User: Which surface of the target does this minibinder cover? The target is a response regulator transcription factor from Burkholderiaceae, possibly a single domain of it, and the binder has 63 residues.

Target sequence: MSDSNPSVAVIDDDMSVGRAVKRLLQSVSIGADTYPSGDEFLDTLAAIPRYRPGCVILDIQMPGTNGLEVQRRLSGSGIPVILTTAYDDAGVRSQGLALGAFGNLCKPFNAAILIQAVQAALGIAPAP

Starting binder: PSLLEQLQMALRRFQETPISAAETRREIERRVAANPDDPFKDYVRDGALSALRFFDKRRRAAQ

The predicted pose of the binder on its target:
């Protein structure tokens, strides 16, 4: 059971989006945990010494600035971050690139594109 | 158009016209129900409703 640790953290205040992404990733054998806020994710990261997700899917447009703050704290950590947004905005894309985001996706995002981005972030081959 | 494209169009209409969030949600649900064989229907539905929540909040903030 030790090799079934979740590889992905999904951070979105919309619980239905988190569950949908988790189910989608399960369909390609990728484990994920969901977090309803940036603070809950950061608390988990601090409380569990060996917890290190291989990829973070992060809603940049959660209430307040939680999304950009999470991205900033992960900057330089080597953990790839895929940003999600409701609105494809050049300012949001520029901020994400400046903080080293691995990718950007606009809701509703194509399932295959999300899977491919996660697989690339985790360094695993795309499904055929 | 695919279900994904249909939901994107519904969201664009919400952004461009005074259609209500409630009416847009009903359109999203109708499109999902009309595409029962789309293997990603629940996934794209939930993403579209999340985007709608954001746009509705933004509209309300703008008055």
């Amino acid at each position: 059971m030790s090799d079934s640790n979740p590889s992905v953290a999904v951070i979105d205040d919309d619980m239905s989006v988190g569950r949908a992404v988790k189910r989608l990733l399960q369909s390609v054998s990728i484990g994920a945990d969901t977090y309803p806020s940036g603070d809950e994710f950061l608390d988990t990261l601090a409380a569990i010494p060996r917890y290190r997700p291989g990829c973070v899917i992060l809603d940049i447009q959660m209430p307040g600035t939680n999304g950009l703050e999470v991205q900033r704290r992960l900057s330089g950590s080597g953990i790839p971050v895929i940003l999600t947004t409701a609105y494809d905005d050049a300012g949001v894309r520029s901020q994400g690139l400046a903080l080293g985001a691995f990718g950007n996706l606009c809701k509703p995002f194509n399932a295959a594109i999300l899977i491919q981005a996660v697989q690339a972030a985790l360094g695993i081959a795309p499904a055929p | 158009p695919s279900l994904l494209e249909q939901l994107q169009m519904a969201l664009r209409r919400f952004q461009e016209t005074p259609i209500s969030a409630a009416e847009t949600r009903r359109e999203i649900e109708r499109r999902v129900a009309a595409n029962p064989d789309d293997p990603f229907k629940d996934y794209v539905r939930d993403g579209a409703l999340s985007a709608l929540r954001f746009f509705d909040k933004r509209r309300r903030a703008a008055q």

Reply: It covers a hydrophobic patch formed by the target's A20, V21, L24, F109, A111 and L114, and extends across loops bearing K107 and P108, D13 and D14, Q61, and A86 and Y87. The binder's third helix makes most of the contacts, helped by its first helix and by F40 in a loop. All structures and binding effects here are computed predictions, not measurements.

User: Is the A51->V + R58->F variant a stronger binder than the starting design?

Reply: No, it is predicted to be far weaker. In the third helix, the binder's A51 rests against the target's A86 and K107, while R58 grazes target Y87. The variant cannot be placed reliably on the target. Branched valine may crowd the alanine's site, but neither replacement can be blamed separately.

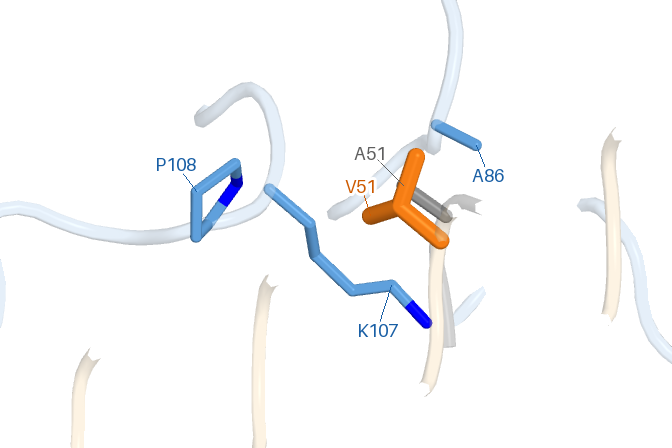
The binder's A51->V near target A86, K107 and P108, with the old side chain gray, the new one orange and target residues blue. These views use one predicted model apiece and draw its polar contacts as dashes; the discussion ignores those that don't recur across predictions.

User: Characterise the effect of Y43->F on binding to the target.

Reply: Favourable: predicted binding improves greatly, and this becomes the running best. The binder's Y43, in the third helix, sits in the hydrophobic patch and hydrogen-bonds to the backbone of target F109. Phenylalanine gives up that bond and the contact with target L114 but keeps the rest. Burying a hydroxyl here probably costs more than its hydrogen bond repays.

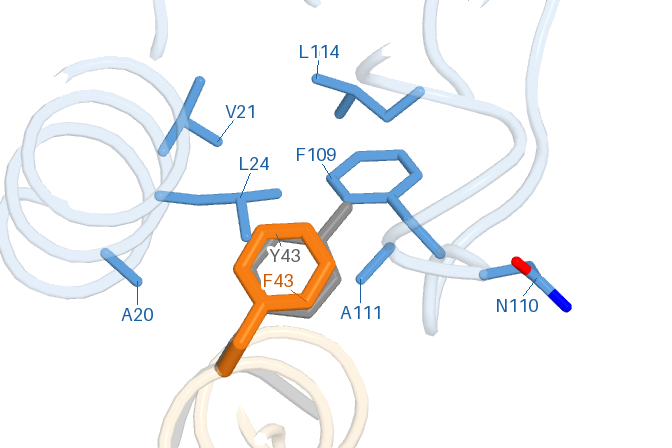
The binder's Y43->F among target A20, V21, L24, F109, A111 and L114.

User: Is the effect of D46->G on affinity positive, negative, or null?

Reply: Negative in the prediction, so the aspartate stays. The binder's D46 leans on target S16, whereas glycine only brushes S16 and V17. Binder R53 gains a salt bridge to target D13, but binder A51 loses touch with target K107. Glycine's flexibility may also loosen the third helix.

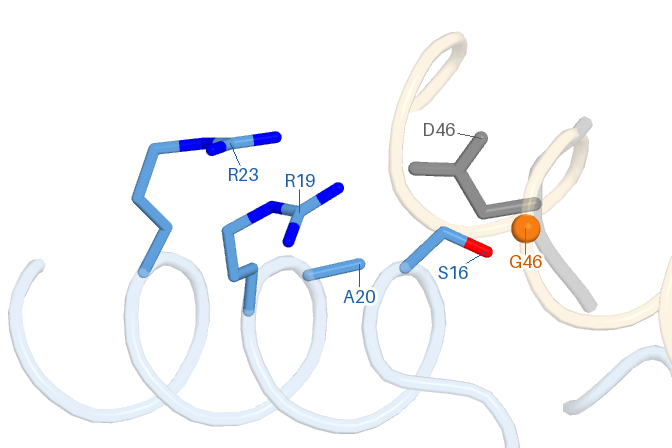
The binder's D46->G beside target S16, R19, A20 and R23.

User: If we make G47->D, do we lose affinity?

Reply: Yes, predicted affinity falls sharply. The binder's G47, in the third helix, lightly touches target K107 and P108. Aspartate presses against both and against target F109, hydrogen-bonding to its backbone, while binder A51 loses target A86. Despite the added contacts, the likely cost is a charge buried where the helix lies close to the target.

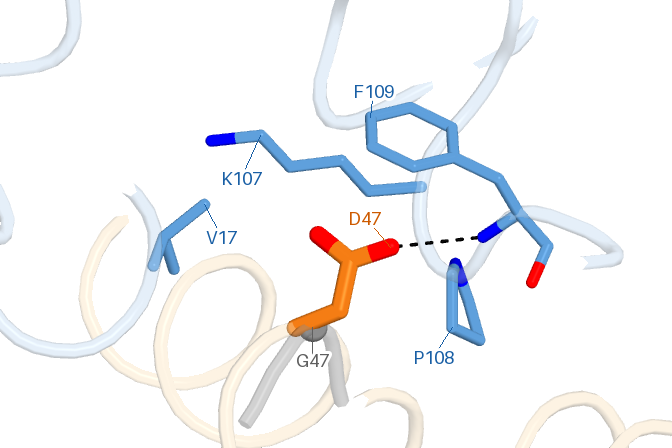
The binder's G47->D with target V17, K107, P108 and F109.

User: Does L4->I hurt binding?

Reply: No, modelled binding is essentially unchanged, and the running best keeps leucine. From the binder's first helix, either side chain lies against target P108, F109 and N110. This site seems indifferent to where the hydrophobic chain branches.

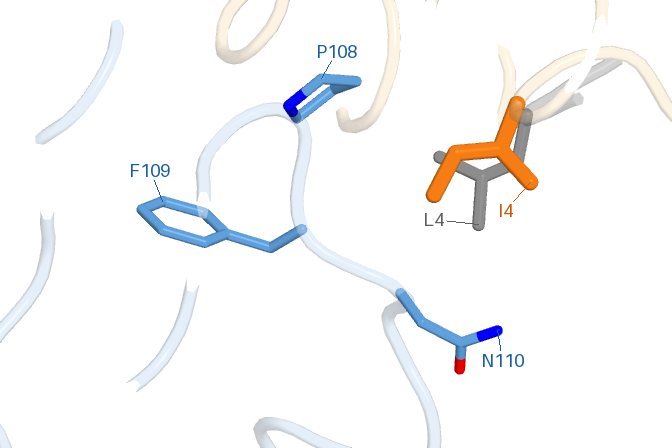
The binder's L4->I next to target P108, F109 and N110.

User: Does S50->R + F54->Q compromise recognition of the target?

Reply: Yes, predicted recognition is severely compromised. In the third helix, the binder's S50 hydrogen-bonds to target D14 and K107, and its F54 covers target Q61, A86 and Y87. No dependable complex emerges for the variant. Arginine could be too long and too positive beside the lysine, and glutamine removes an aromatic surface, but these effects cannot be separated.

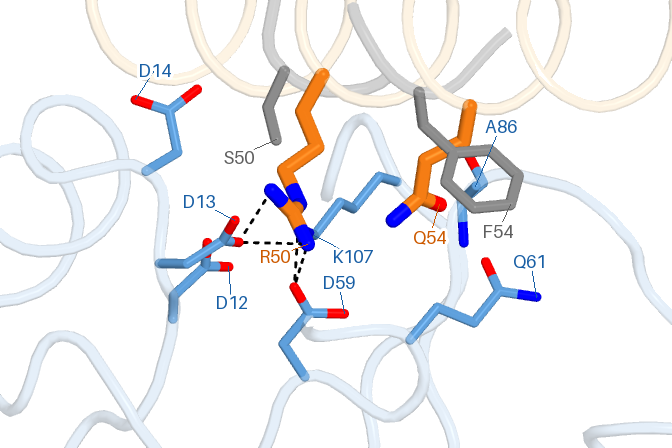
The binder's S50->R + F54->Q near target D13, D14, Q61, A86 and K107.

User: Is the F43->V + S50->D variant a stronger binder than the running best?

Reply: No, it is expected to be much weaker, and its position on the target is uncertain. Valine probably fills less of the hydrophobic patch than the binder's F43, while aspartate would replace a hydrogen-bonding serine with a negative charge beside target D14. Either or both could be responsible.

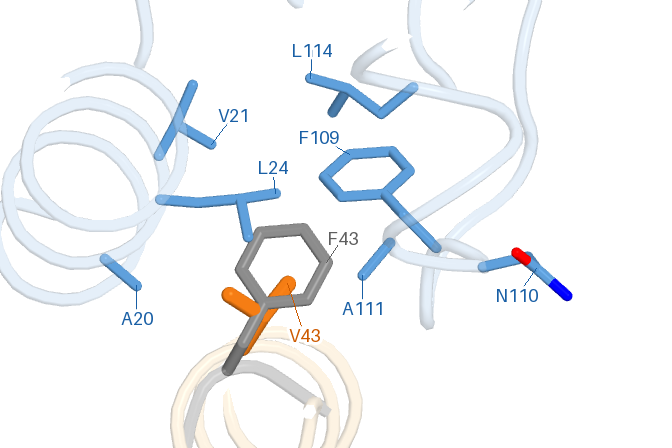
The binder's F43->V, laid onto the earlier design's pose, among target A20, V21, L24 and F109.

User: How would you characterise the effect of R58->E on binding?

Reply: Neutral: computed binding is about the same, and the replacement is not carried forward. Late in the binder's third helix, both arginine and glutamate lie against target Y87 and hydrogen-bond to it, although binder D46 slips off target S16 in the variant. The sign of this charge appears to matter little.

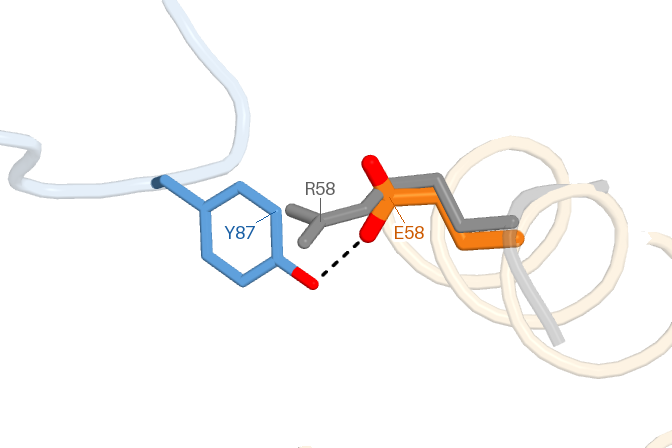
The binder's R58->E beside target Y87.

User: Is the effect of F55->D on affinity positive, negative, or null?

Reply: Null, as predicted affinity hardly moves, and the running best stands. The binder's F55, in the third helix, contacts target A86 and Y87. Aspartate only skims Y87, and binder A51 also loses target A86. The ring apparently contributes less than its contacts suggest.

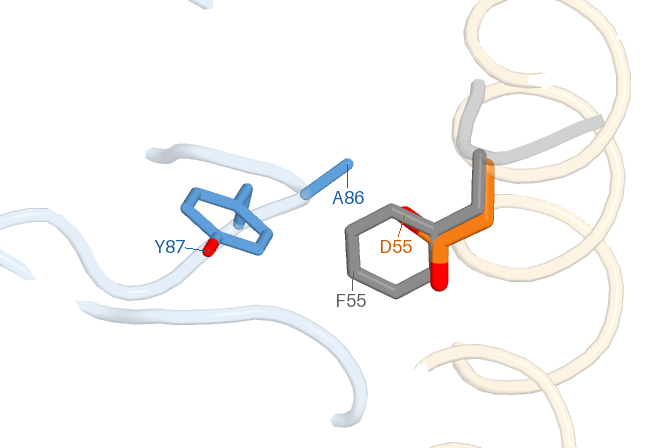
The binder's F55->D with target A86 and Y87.

User: If we make A51->R + F55->L, do we lose affinity?

Reply: No, predicted affinity is kept, though the pair is not adopted. The binder's R51 retains alanine's contacts with target A86 and K107 and adds hydrogen bonds to their backbones. Its L55 makes only glancing contact with target A86 and Y87, and its D46 leaves target S16. Gains and losses may cancel.

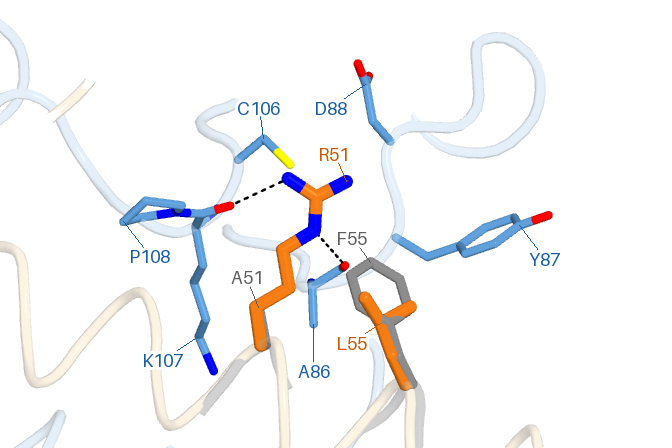
The binder's A51->R + F55->L near target A86, Y87, D88 and K107.

User: Does L4->T + F43->Q hurt binding?

Reply: Yes, it hurts predicted binding badly, leaving no trustworthy bound arrangement. The binder's L4 lies along target P108, F109 and N110, and its F43 fills the hydrophobic patch. Both become polar, which plausibly weakens hydrophobic burial, though the share of each is unknown.

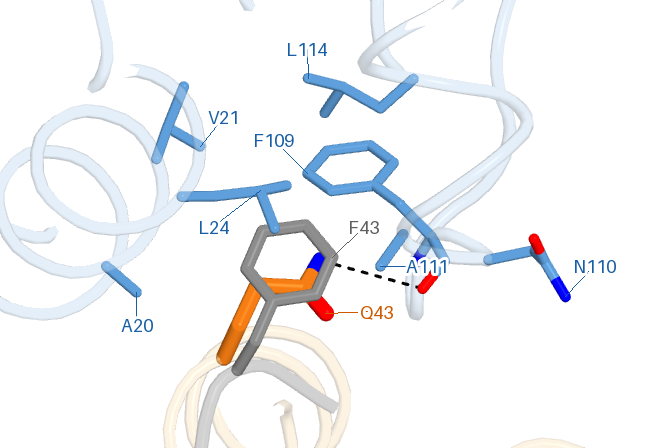
The binder's F43->Q among target A20, V21, L24, F109 and A111.

User: Does R58->Y compromise recognition of the target?

Reply: Yes, modelled recognition suffers greatly. The binder's R58 touches and hydrogen-bonds to target Y87, but the tyrosine variant has no reliable placement. Since glutamate is tolerated, lost positive charge is an unlikely cause. A rigid ring may fit worse than a flexible polar chain, but the contacts do not settle this.

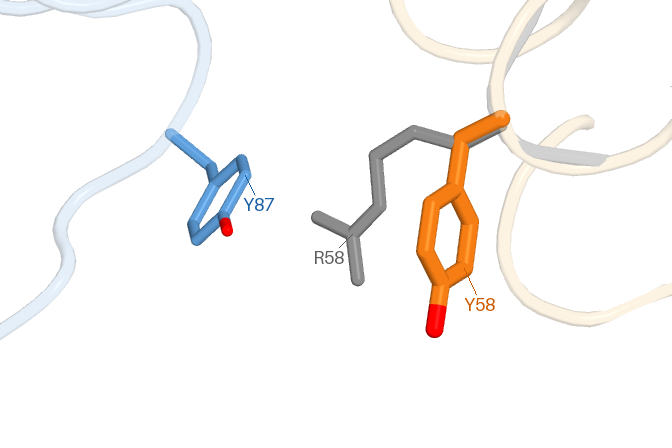
The binder's R58->Y, laid onto the earlier design's pose, beside target Y87.

User: Is the R53->N variant a stronger binder than the running best?

Reply: No, it is predicted to be equivalent, so arginine remains. The binder's R53 reaches from the third helix to form a salt bridge with target D14, whereas asparagine makes no lasting contact. The bridge seems dispensable, perhaps because water competes for both charges.

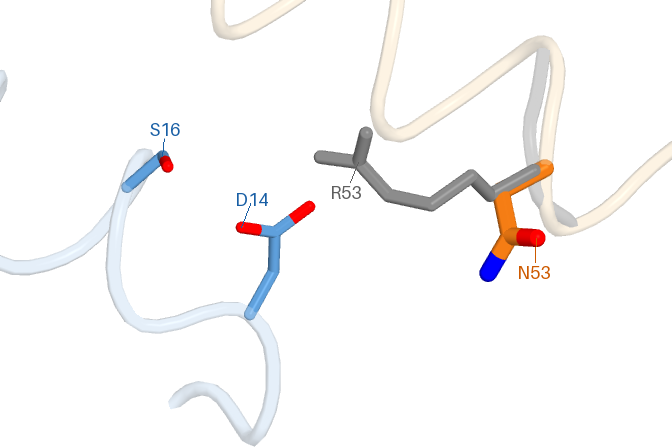
The binder's R53->N near target D14 and S16.

User: Characterise the effect of A51->R alone on binding.

Reply: Unfavourable: predicted binding suffers heavily. Alanine's snug contact with target A86 and K107 gives way to an uncertain complex. The same arginine is tolerated alongside F55->L, so its effect depends on its neighbour one helical turn away. Possibly the binder's F55 denies it room that leucine leaves open.

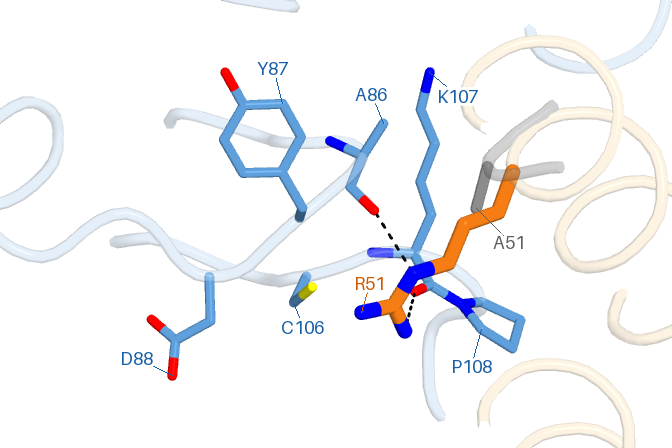
The binder's A51->R with target A86, Y87, K107 and P108.

User: Is the effect of F43->R + A51->L on affinity positive, negative, or null?

Reply: Strongly negative by prediction, with no convincing way of docking. Arginine would bring a charge into the hydrophobic patch that the binder's F43 occupies, and leucine would add bulk against target A86 and K107. Both are plausible causes, and this pair cannot distinguish them.

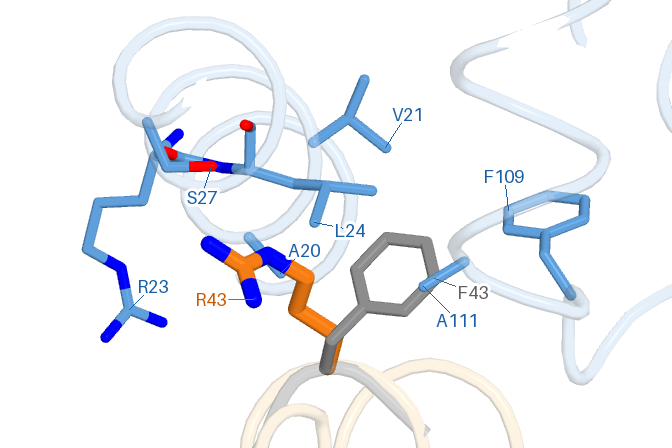
The binder's F43->R, laid onto the earlier design's pose, near target A20, R23, L24 and F109.

User: If we make V44->Y + F55->L, do we lose affinity?

Reply: No, we are predicted to gain it, and both replacements join the running best. The binder's V44, in the third helix, scarcely reaches target P108 and F109, while tyrosine settles against target N110 and A111. Binder L55 keeps target Y87 but not A86, and binder F43 picks up target L114. Wider coverage at the patch's edge may explain the gain, but neither replacement appears alone.

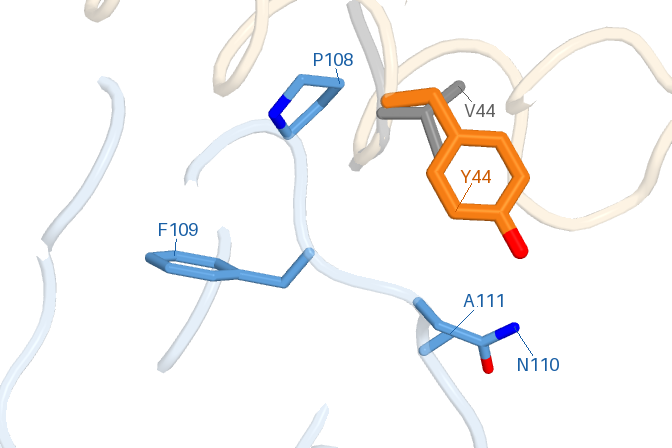
The binder's V44->Y beside target P108, F109, N110 and A111.

User: Does R53->Y hurt binding?

Reply: Yes, computed binding is far worse. The binder's R53 pairs with target D14, and with tyrosine the complex is poorly defined. Asparagine loses that salt bridge harmlessly in the previous running best, so the trouble more likely comes from a bulky ring beside the target's acidic loop.

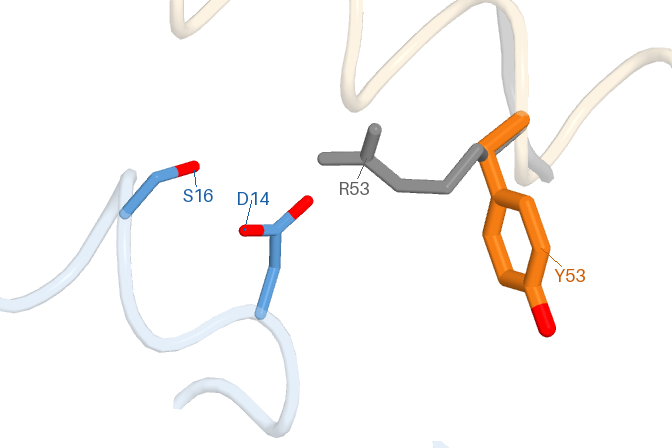
The binder's R53->Y, laid onto the earlier design's pose, near target D14 and S16.

User: Does D46->A compromise recognition of the target?

Reply: No, predicted recognition improves, making this the running best. In the current design the binder's D46 only grazes target S16, V17 and A20, whereas alanine nestles against S16. Binder R53 gains a salt bridge to target D13, and binder S50 loses its hydrogen bond to target D14. The glycine variant gains the same bridge yet fares worse, so alanine's methyl group and preference for helices are the likelier explanation.

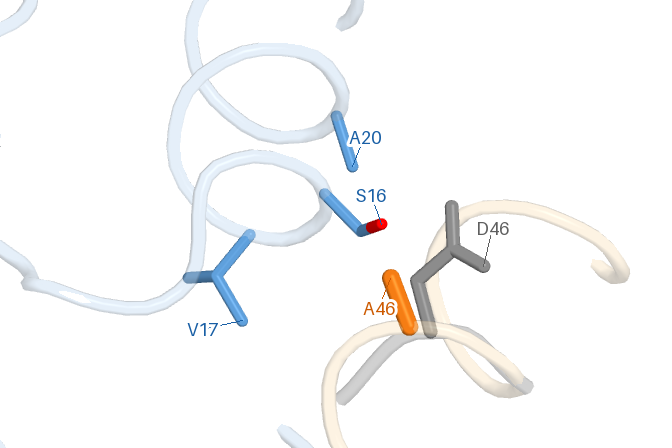
The binder's D46->A with target S16, V17 and A20.

User: Is the F43->W variant a stronger binder than the running best?

Reply: No, it is predicted to be far weaker. Tryptophan touches the same hydrophobic residues as phenylalanine and hydrogen-bonds to the backbone of target F109, while binder Q8 bonds to that of target P108. These contacts do not explain the loss. As with tyrosine, a larger ring carrying a polar group may suit the patch poorly.

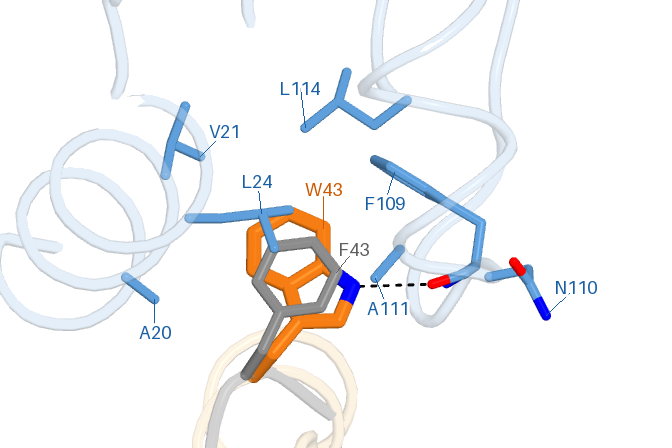
The binder's F43->W among target A20, V21, L24, F109, A111 and L114.

User: Which design ranks highest overall?

Reply: The one carrying Y43->F + V44->Y + D46->A + F55->L. It is predicted to bind far better than the starting design, and its interface is modelled with confidence.

Its sequence: PSLLEQLQMALRRFQETPISAAETRREIERRVAANPDDPFKDFYRAGALSALRFLDKRRRAAQ

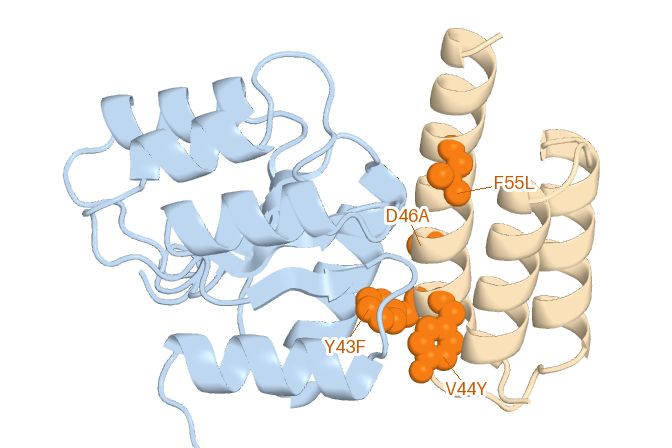
The whole final complex, with the target pale blue, the binder pale orange and side chains that differ from the start as orange spheres.

User: What does this target want from a binder?

Reply: The predictions favour a helix anchored by phenylalanine at binder position 43, in the patch around target V21, L24 and F109. Tyrosine and tryptophan do far worse there despite an extra hydrogen bond, as do paired replacements containing valine, glutamine or arginine. The binder's F40 and Y44 flank this anchor, the latter favoured together with L55, while its L4, Q8, L11 and A48 gather around target P108.

Where the helix runs close to the target, the predictions favour small binder residues: alanine at 46, glycine over aspartate at 47, and alanine at 51, where arginine is tolerated only alongside L55. The binder's S50, bonded to target K107, and its F54, over target Q61 and A86, seem worth keeping, though that evidence comes only from paired replacements.

Binder positions 53, 55 and 58 are more forgiving, accepting asparagine, aspartate and glutamate respectively with little predicted change. The things to avoid are tyrosine at 53 or 58, glycine at 46, and polar groups buried in the middle of the target's hydrophobic patch.